Designing a nanobody against a Lichtheimia GSKIP domain protein

One glutamate stands out at this site on the GSKIP domain-containing protein from Lichtheimia: it sits in a helix and hydrogen-bonds with three consecutive residues of the starting nanobody. The site also takes in an acidic helix near the target's N-terminus and a leucine-rich helix further along the chain.

Target sequence: MRKCSLDEELDAATREYDYGIVPGSCTVFVRDTANNVGRLDLTLLEDVLVVIDLTDQGYMVTSCSALSNAGLALATASKAQSHLNKPFETLESLLMAISPLFCQRFQEVLLSKLLQDPNTNKNSEEDVHQWVQPS

Starting nanobody: DVQLVESGGGLVQPGGSLRLSCAASESIFRLFIMAWYRQGPGEQRELVAVISSAGITFYADSVKGRFTISRDNAKNMVYLLMSNLRPEDTAVYYCNRLDGEPWGQGTQVTVSS

The predicted pose of the binder on its target:
């Protein structure tokens, strides 16, 4: 029996979502295996820097800063601020909650990969299956 | 080394239903966008359905309304509920992370009267 190590999870997180953030901006700067705590930062496409903790509670934004005075950066920083210290099960759900441009890129990437039937397959909000399995 | 074991395939009549299962050997799969692919005779493997780590789903037009992808991250499982099956759904079905390798053995679905 093994669980994903902190290092494996941090490495996967930094690579999995590069398509929806400033490319290459996700970096890990704390790898505390003794306390099972990781910390990374990344820059949202809205030009907002966020610091994210990974703990046994999940992913949470612990600080955020708009990197410009653009209205989108300020609005997105405010949205990230309203979610400070709220744990998310995955980095994806955290990014969905705070970054509208992440949501847009996510939809664009997935639609492009479903190309064999090109234009009627909706990435629709009606098909979201969050954490509940039918059973 | 990540292993994926698909199961649940079989022979079914047109209009029938099947539920495919995909067991992942490692919990890291809860972080990935997971997908079902299929490969019919003489065809290339094609993407059928995707589910994000947060549970957002997308479907190929050929299966939308008939197939439902779901996941259980606590059990490291991904599922594909296939309803109203048609002969053209006949294929080997594979699960993987989106754009992932390597592939499992897949599970054969045959829709024939």
């Amino acid at each position: 029996m093994r669980k994903c190590s902190l290092d494996e999870e941090l490495d996967a997180a930094t690579r999995e979502y590069d398509y929806g953030i400033v490319p290459g901006s996700c970096t890990v700067f704390v790898r505390d295996t003794a306390n099972n705590v990781g910390r990374l930062d990344l820059t949202l496409l809205e030009d907002v820097l966020v610091v994210i903790d990974l703990t046994d509670q999940g992913y949470m934004v612990t600080s955020c800063s708009a990197l410009s005075n653009a209205g989108l950066a300020l609005a997105t920083a405010s949205k990230a601020q309203s979610h400070l210290n709220k744990p998310f099960e995955t980095l994806e759900s955290l990014l969905m909650a705070i970054s509208p441009l992440f949501c847009q890129r996510f939809q664009e990437v997935l639609l492009s990969k479903l190309l064999q039937d090109p234009n009627t397959n909706k990435n629709s909000e009606e098909d979201v299956h969050q954490w509940v399995q039918p059973s | 080394d990540v292993q994926l074991v698909e199961s649940g395939g079989g022979l079914v009549q047109p209009g029938g239903s099947l539920r495919l299962s995909c067991a992942a050997s490692e919990s890291i799969f809860r972080l990935f966008i997971m997908a079902w692919y299929r490969q019919g005779p003489g065809e290339q493997r094609e993407l059928v359905a995707v589910i994000s780590s947060a549970g957002i789903t997308f479907y190929a037009d050929s299966v939308k309304g008939r197939f439902t992808i779901s996941r259980d991250n606590a059990k490291n499982m991904v599922y594909l509920l296939m309803s109203n099956l048609r002969p053209e759904d006949t294929a080997v079905y594979y699960c993987n992370r989106l754009d992932g390798e390597p592939w499992g053995q897949g599970t054969q679905v045959t829709v024939s009267s």

Every structure and binding effect here comes from a computer model, and none is measured. Residues are numbered sequentially along each chain, without an antibody numbering scheme. Each trial edits the current lead, initially the starting nanobody, and is compared with it.

What does F58→L do? This CDR2 phenylalanine lies against target residues F106, Q107, L110, L111 and L114.

Prediction: The modelled interaction is about as strong as before, and F58 stays. The pose shifts, with leucine reaching only the target's L110 and L114. A smaller hydrophobic side chain seems able to do much of the ring's job.

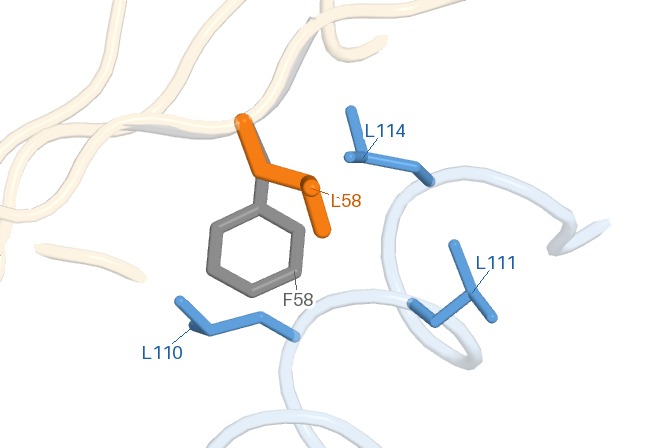
F58→L near target L110, L111 and L114, with the old binder laid onto the new pose, the old side chain gray, the new one orange and target residues blue. Here and below, any dashes link polar atoms that lie close in one sampled model; the text follows the consensus of the predictions, so the two can differ.

What follows from S53→A? In CDR2, this serine hydrogen-bonds to target Y17 and to that prominent glutamate, E92. It also touches target T90 and has a backbone hydrogen bond with E92.

Prediction: This is a predicted gain, and A53 enters the current lead. In a shifted pose, alanine rests against T90 and E92 and keeps the backbone bond. The hydroxyl's bonds appear dispensable, and the gain may owe something to the shift itself.

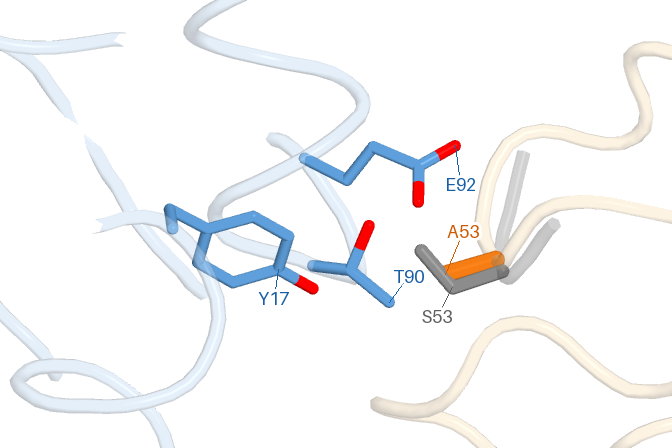
S53→A with target Y17, T90 and E92.

And S52→G next door? The binder's S52 hydrogen-bonds to target E92 and leans on target F106.

Prediction: The modelled interaction gets stronger, so G52 is carried forward. Glycine only grazes those two residues, and framework Q44 loses its contact with target P118. Lost contacts do not explain a gain; perhaps the extra room or backbone freedom lets CDR2 settle more comfortably.

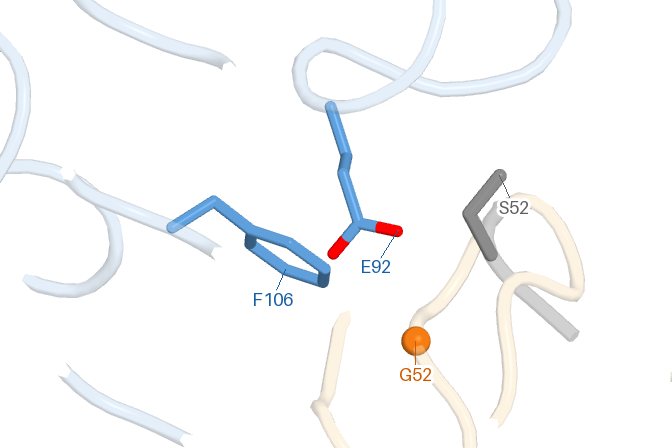
S52→G beside target E92 and F106.

How does D99→G fare? This CDR3 aspartate forms a salt bridge with target K113.

Prediction: The predicted loss is large, and the edit is dropped. Glycine merely brushes target E125. Elsewhere, binder S27, I33 and N76 gain contacts with target R2, E16 and M1 respectively, while binder R30 loses a hydrogen bond to the backbone of target E89. The additions apparently cannot replace the charge pair.

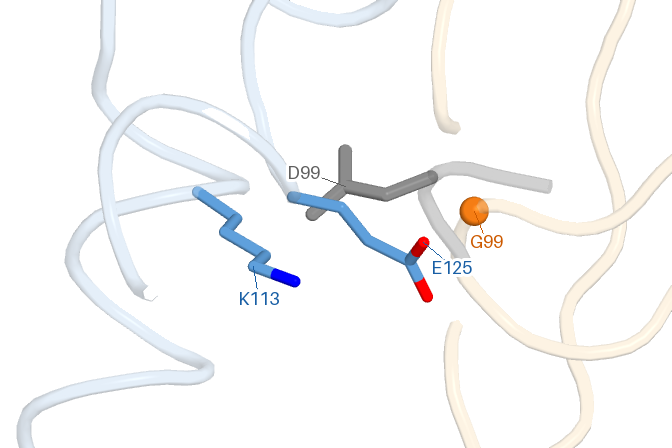
D99→G with target K113 and E125.

What about T57→M, at a CDR2 position that has no lasting contact with the target?

Prediction: Predicted binding is essentially unchanged, and T57 remains. Methionine finds no steady partner either, which probably explains why the swap matters so little.

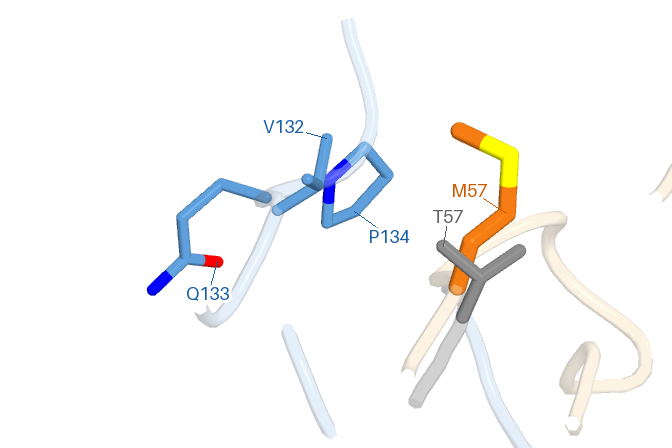
T57→M with target V132, Q133 and P134.

What happens with D99→Q, which puts a neutral amide in place of the binder carboxylate paired with target K113?

Prediction: The variant is a far poorer predicted binder and is set aside. The pose shifts, and glutamine lies against K113 without a salt bridge. Touching the lysine seems insufficient without a negative charge.

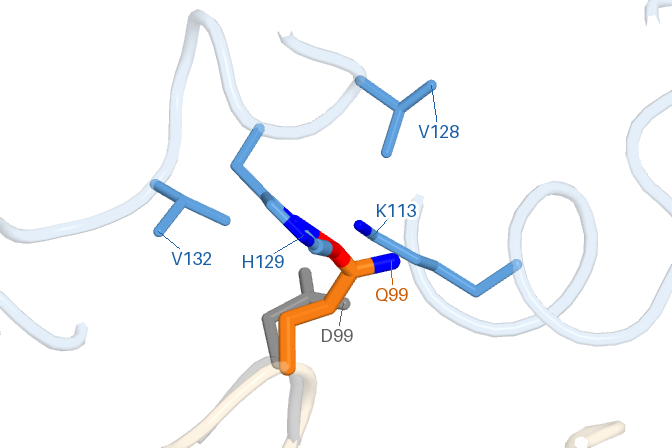
D99→Q with target K113, V128, H129 and V132, the old binder laid onto the new pose.

How does CDR1 respond to R30→W? In the current lead, this arginine makes a salt bridge with target E9 and hydrogen-bonds to the backbone of target E89.

Prediction: The modelled interaction gets weaker, so R30 stays. Tryptophan rests on E89 and binder V50 gains contact with target L114, but both polar links are gone. A neutral ring probably suits these acidic surroundings less well than a flexible, positive side chain.

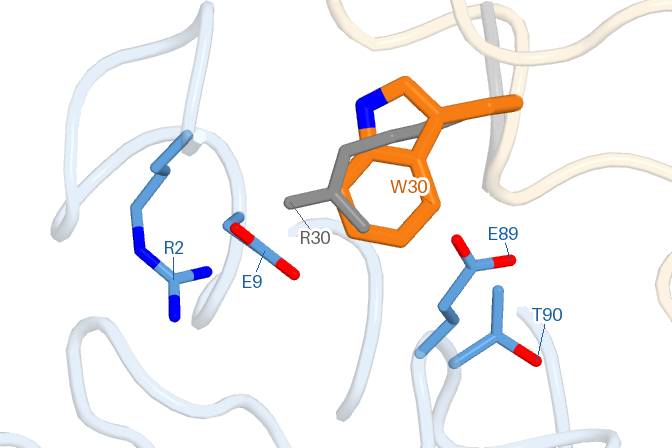
R30→W with target R2, E9, E89 and T90.

Where does G52→R take the design? This CDR2 glycine makes only glancing contact with target E92 and F106.

Prediction: The predicted effect is strongly negative, and G52 is retained. The model cannot place the variant with confidence, so there are no new contacts to read. Arginine might have paired with E92, but it is probably too large for the space.

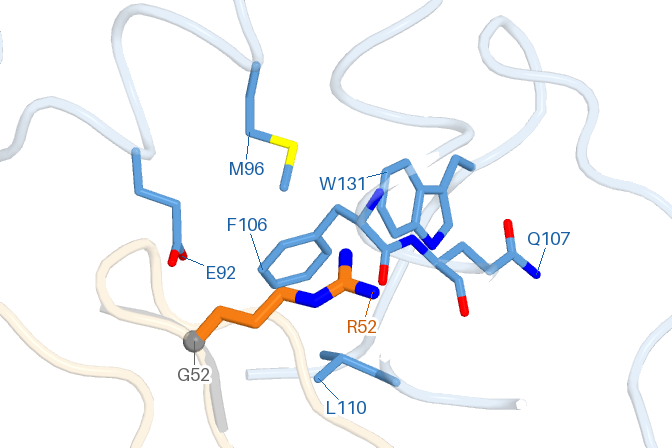
G52→R laid onto the earlier design's pose, among target E92, M96, F106 and L110.

What comes of I28→L + L31→Y, both in CDR1? I28 touches target C4 and E8, while L31 lies against target E9 and A12 and has a backbone hydrogen bond with target Y17.

Prediction: The pair brings a predicted loss, and neither edit is kept. L28 retains only E8, and Y31 touches and hydrogen-bonds to E9. Binder F32, I33 and V50 gain packing, but R30 loses both its polar links and binder R97 loses a salt bridge with target E16. Those losses may outweigh the gains, although the two edits cannot be judged separately.

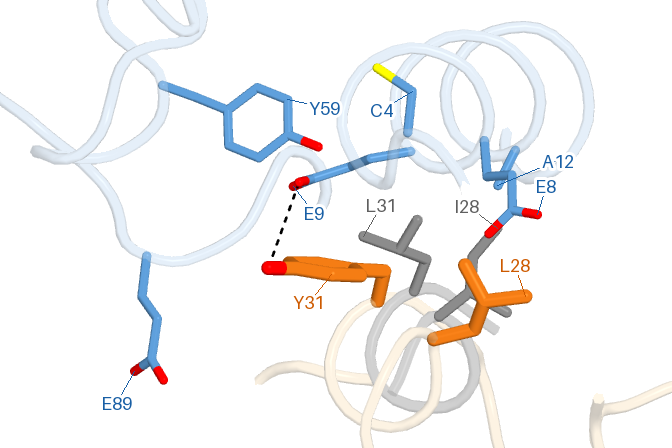
I28→L + L31→Y with target C4, E8, E9 and A12.

What does L31→G do on its own? This is the same binder leucine, resting on target E9 and A12 with its backbone bonded to target Y17.

Prediction: The result is a better predicted binder, and G31 joins the current lead. Glycine only skims target A12, E16 and Y17, but its neighbours engage: binder F32 now meets A12, and binder I33 gains both packing and a backbone hydrogen bond with E16. Binder I28, R30 and R97 give up contacts with target C4, E89 and E16 respectively. Removing the side chain may let the next stretch of CDR1 lie closer to the acidic helix.

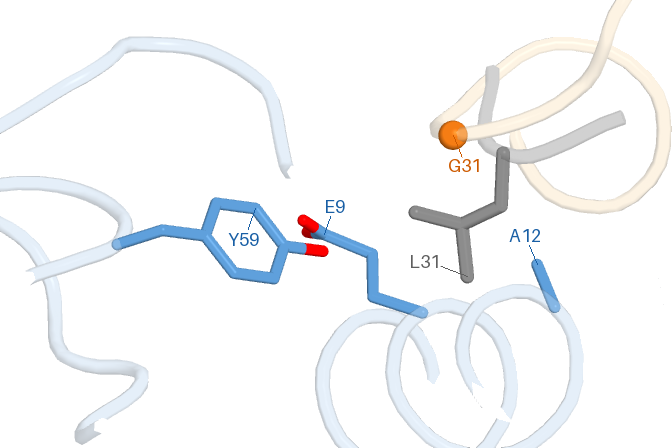
L31→G with target E9, A12 and Y59.

How about F58→N? The binder's ring still spans target F106, Q107, L110, L111 and L114.

Prediction: The modelled interaction gets much weaker, leaving F58 in place. Asparagine reaches only L114, and binder I33 and V50 lose their contacts with target Y17 and L114. Since the similarly sized leucine was tolerated, the likely trouble is a polar amide facing a hydrophobic surface.

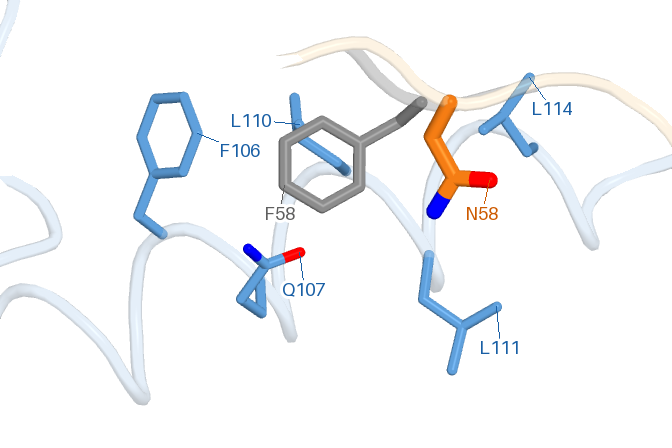
F58→N against target F106, Q107, L110, L111 and L114.

What is the effect of A54→G? This CDR2 alanine touches target E92 and S93 and hydrogen-bonds to E92 through its backbone.

Prediction: The predicted effect is roughly neutral, and A54 stays. Glycine keeps the backbone bond but not the packing, and binder A53 also stops packing against E92. This suggests that the backbone matters more here than the methyl group.

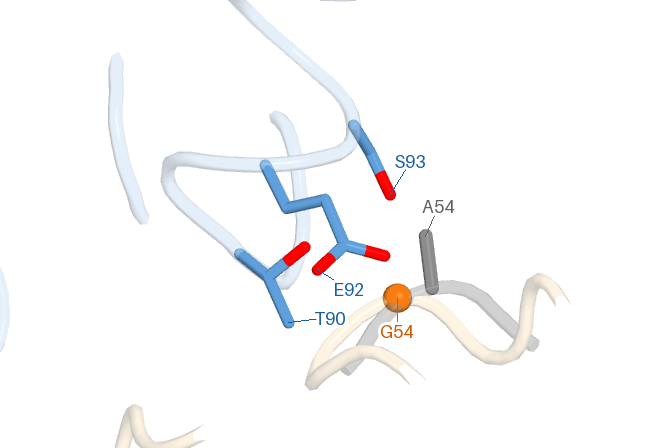
A54→G with target T90, E92 and S93.

What would D99→R bring? In the current lead, this CDR3 aspartate still has its salt bridge with target K113.

Prediction: A large predicted loss follows, and D99 is kept. Arginine makes no more than faint contact with target R15 and E16, and its positive charge would be expected to repel K113. As with glycine and glutamine, the missing charge pair is the likeliest cause.

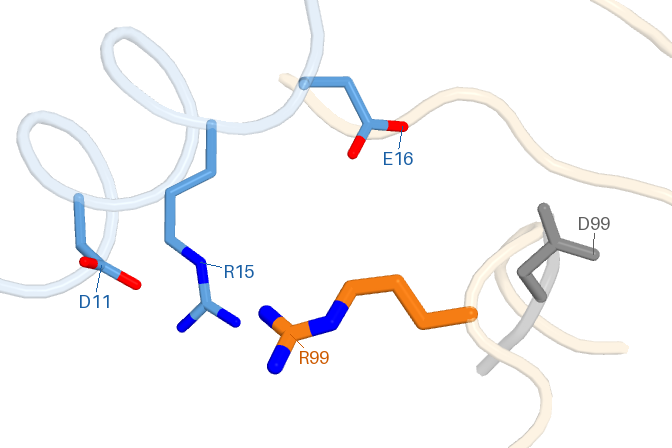
D99→R with target D11, R15 and E16, the old binder laid onto the new pose.

How do F32→Y + G55→S fare together? In CDR1, F32 lies on target A12 and E16; in CDR2, G55 just grazes target E92.

Prediction: The predicted effect is positive, and both edits pass into the current lead. Tyrosine keeps the ring's contacts and adds a hydrogen bond to target R15, while S55 hardly meets E92 either. The new bond is a plausible contributor, but neither edit is tested alone, so the credit cannot be assigned.

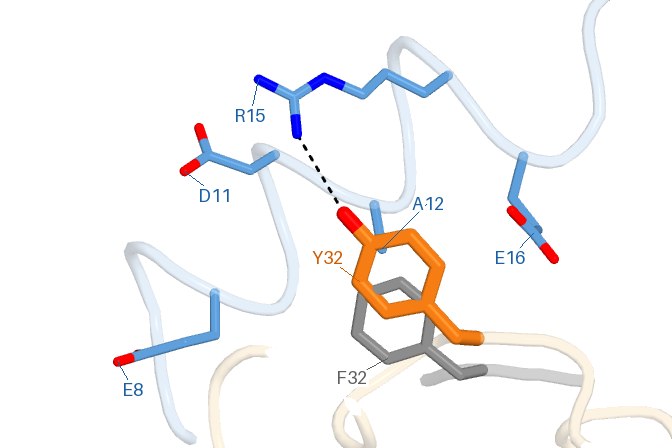
F32→Y with target A12, R15 and E16.

What follows from A53→V + A54→I? Both binder alanines touch target E92 and bond to it through their backbones, with A53 also against target T90 and A54 against target S93.

Prediction: This is a much poorer predicted binder, and both alanines remain. No reliable pose emerges. Two branched side chains may crowd the turn and hold its backbone away from E92, though either edit could be responsible.

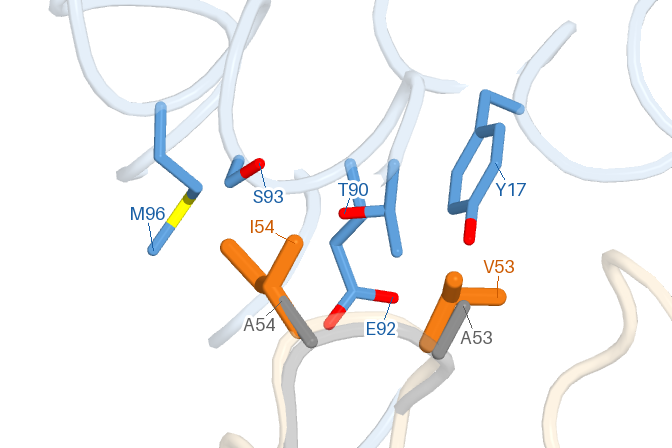
A53→V + A54→I laid onto the earlier design's pose, with target Y17, T90, E92, S93 and M96.

And Y32→D? The binder's tyrosine rests on target A12 and E16 and hydrogen-bonds to target R15.

Prediction: The modelled interaction gets far weaker, so Y32 stays. The variant's placement is too uncertain to describe. Aspartate could in principle pair with R15, but it removes the ring and would bring a negative charge close to E16 on an already acidic helix.

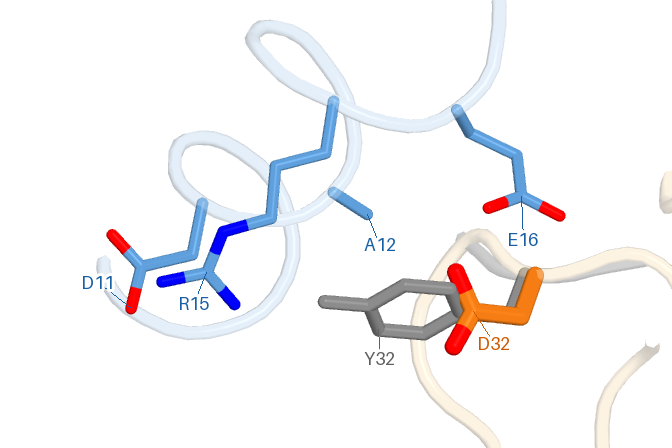
Y32→D laid onto the earlier design's pose, with target D11, A12, R15 and E16.

What happens when A53→S restores the binder's original serine? The alanine lies against target T90 and E92, with a backbone hydrogen bond to the latter.

Prediction: There is no clear predicted gain or loss, and A53 remains. Serine recovers its hydrogen bond to target Y17 and keeps the T90 contact and the backbone bond. Alanine's earlier advantage seems to depend on context, since binder positions 31, 32, 52 and 55 have all changed in the meantime.

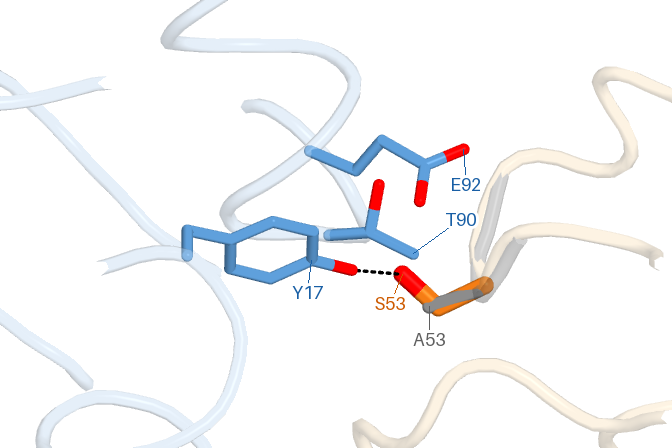
A53→S with target Y17, T90 and E92.

What does A54→L do? This binder alanine sits against target E92 and S93, its backbone bonded to E92.

Prediction: The predicted effect is sharply negative, and the edit is discarded. The model finds no trustworthy pose. With glycine tolerated here, a lack of room for leucine is the simplest reading, and it would also fit the earlier variant carrying isoleucine.

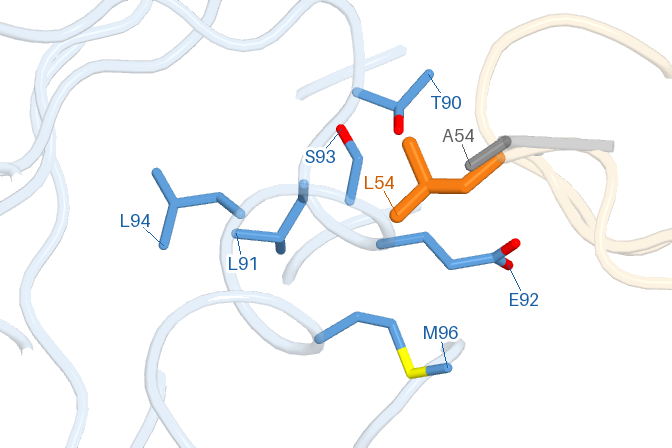
A54→L laid onto the earlier design's pose, with target T90, E92, S93 and M96.

The best design overall carries L31→G + F32→Y + S52→G + S53→A + G55→S. It is a far better predicted binder than the starting nanobody, and its interface is modelled with confidence.

Final nanobody: DVQLVESGGGLVQPGGSLRLSCAASESIFRGYIMAWYRQGPGEQRELVAVIGAASITFYADSVKGRFTISRDNAKNMVYLLMSNLRPEDTAVYYCNRLDGEPWGQGTQVTVSS

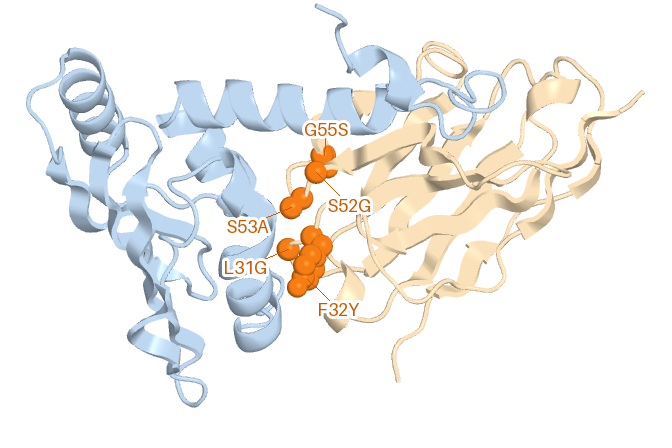
The whole final complex, with the target pale blue, the binder pale orange and the side chains that differ from the start as orange spheres.

So what does this target want from a binder? Around target E92, the predictions favor a compact CDR2 turn that offers backbone hydrogen bonds: glycine at binder position 52, alanine or serine at 53, and alanine or glycine at 54. Along the leucine-rich helix, they favor a hydrophobic side chain at binder position 58, either phenylalanine or leucine, and an aspartate at 99 to pair with target K113. Against the acidic helix, they favor glycine at binder position 31 and an aromatic ring at 32, where the best design's tyrosine also reaches target R15. Arginine is preferred to tryptophan at binder position 30, although its salt bridge is absent from the final model.

The changes to avoid are those with the largest predicted losses: bulky side chains in the binder's turn at 52 to 54, a small polar residue at 58, an acid in place of the ring at 32, and removal of the negative charge at 99.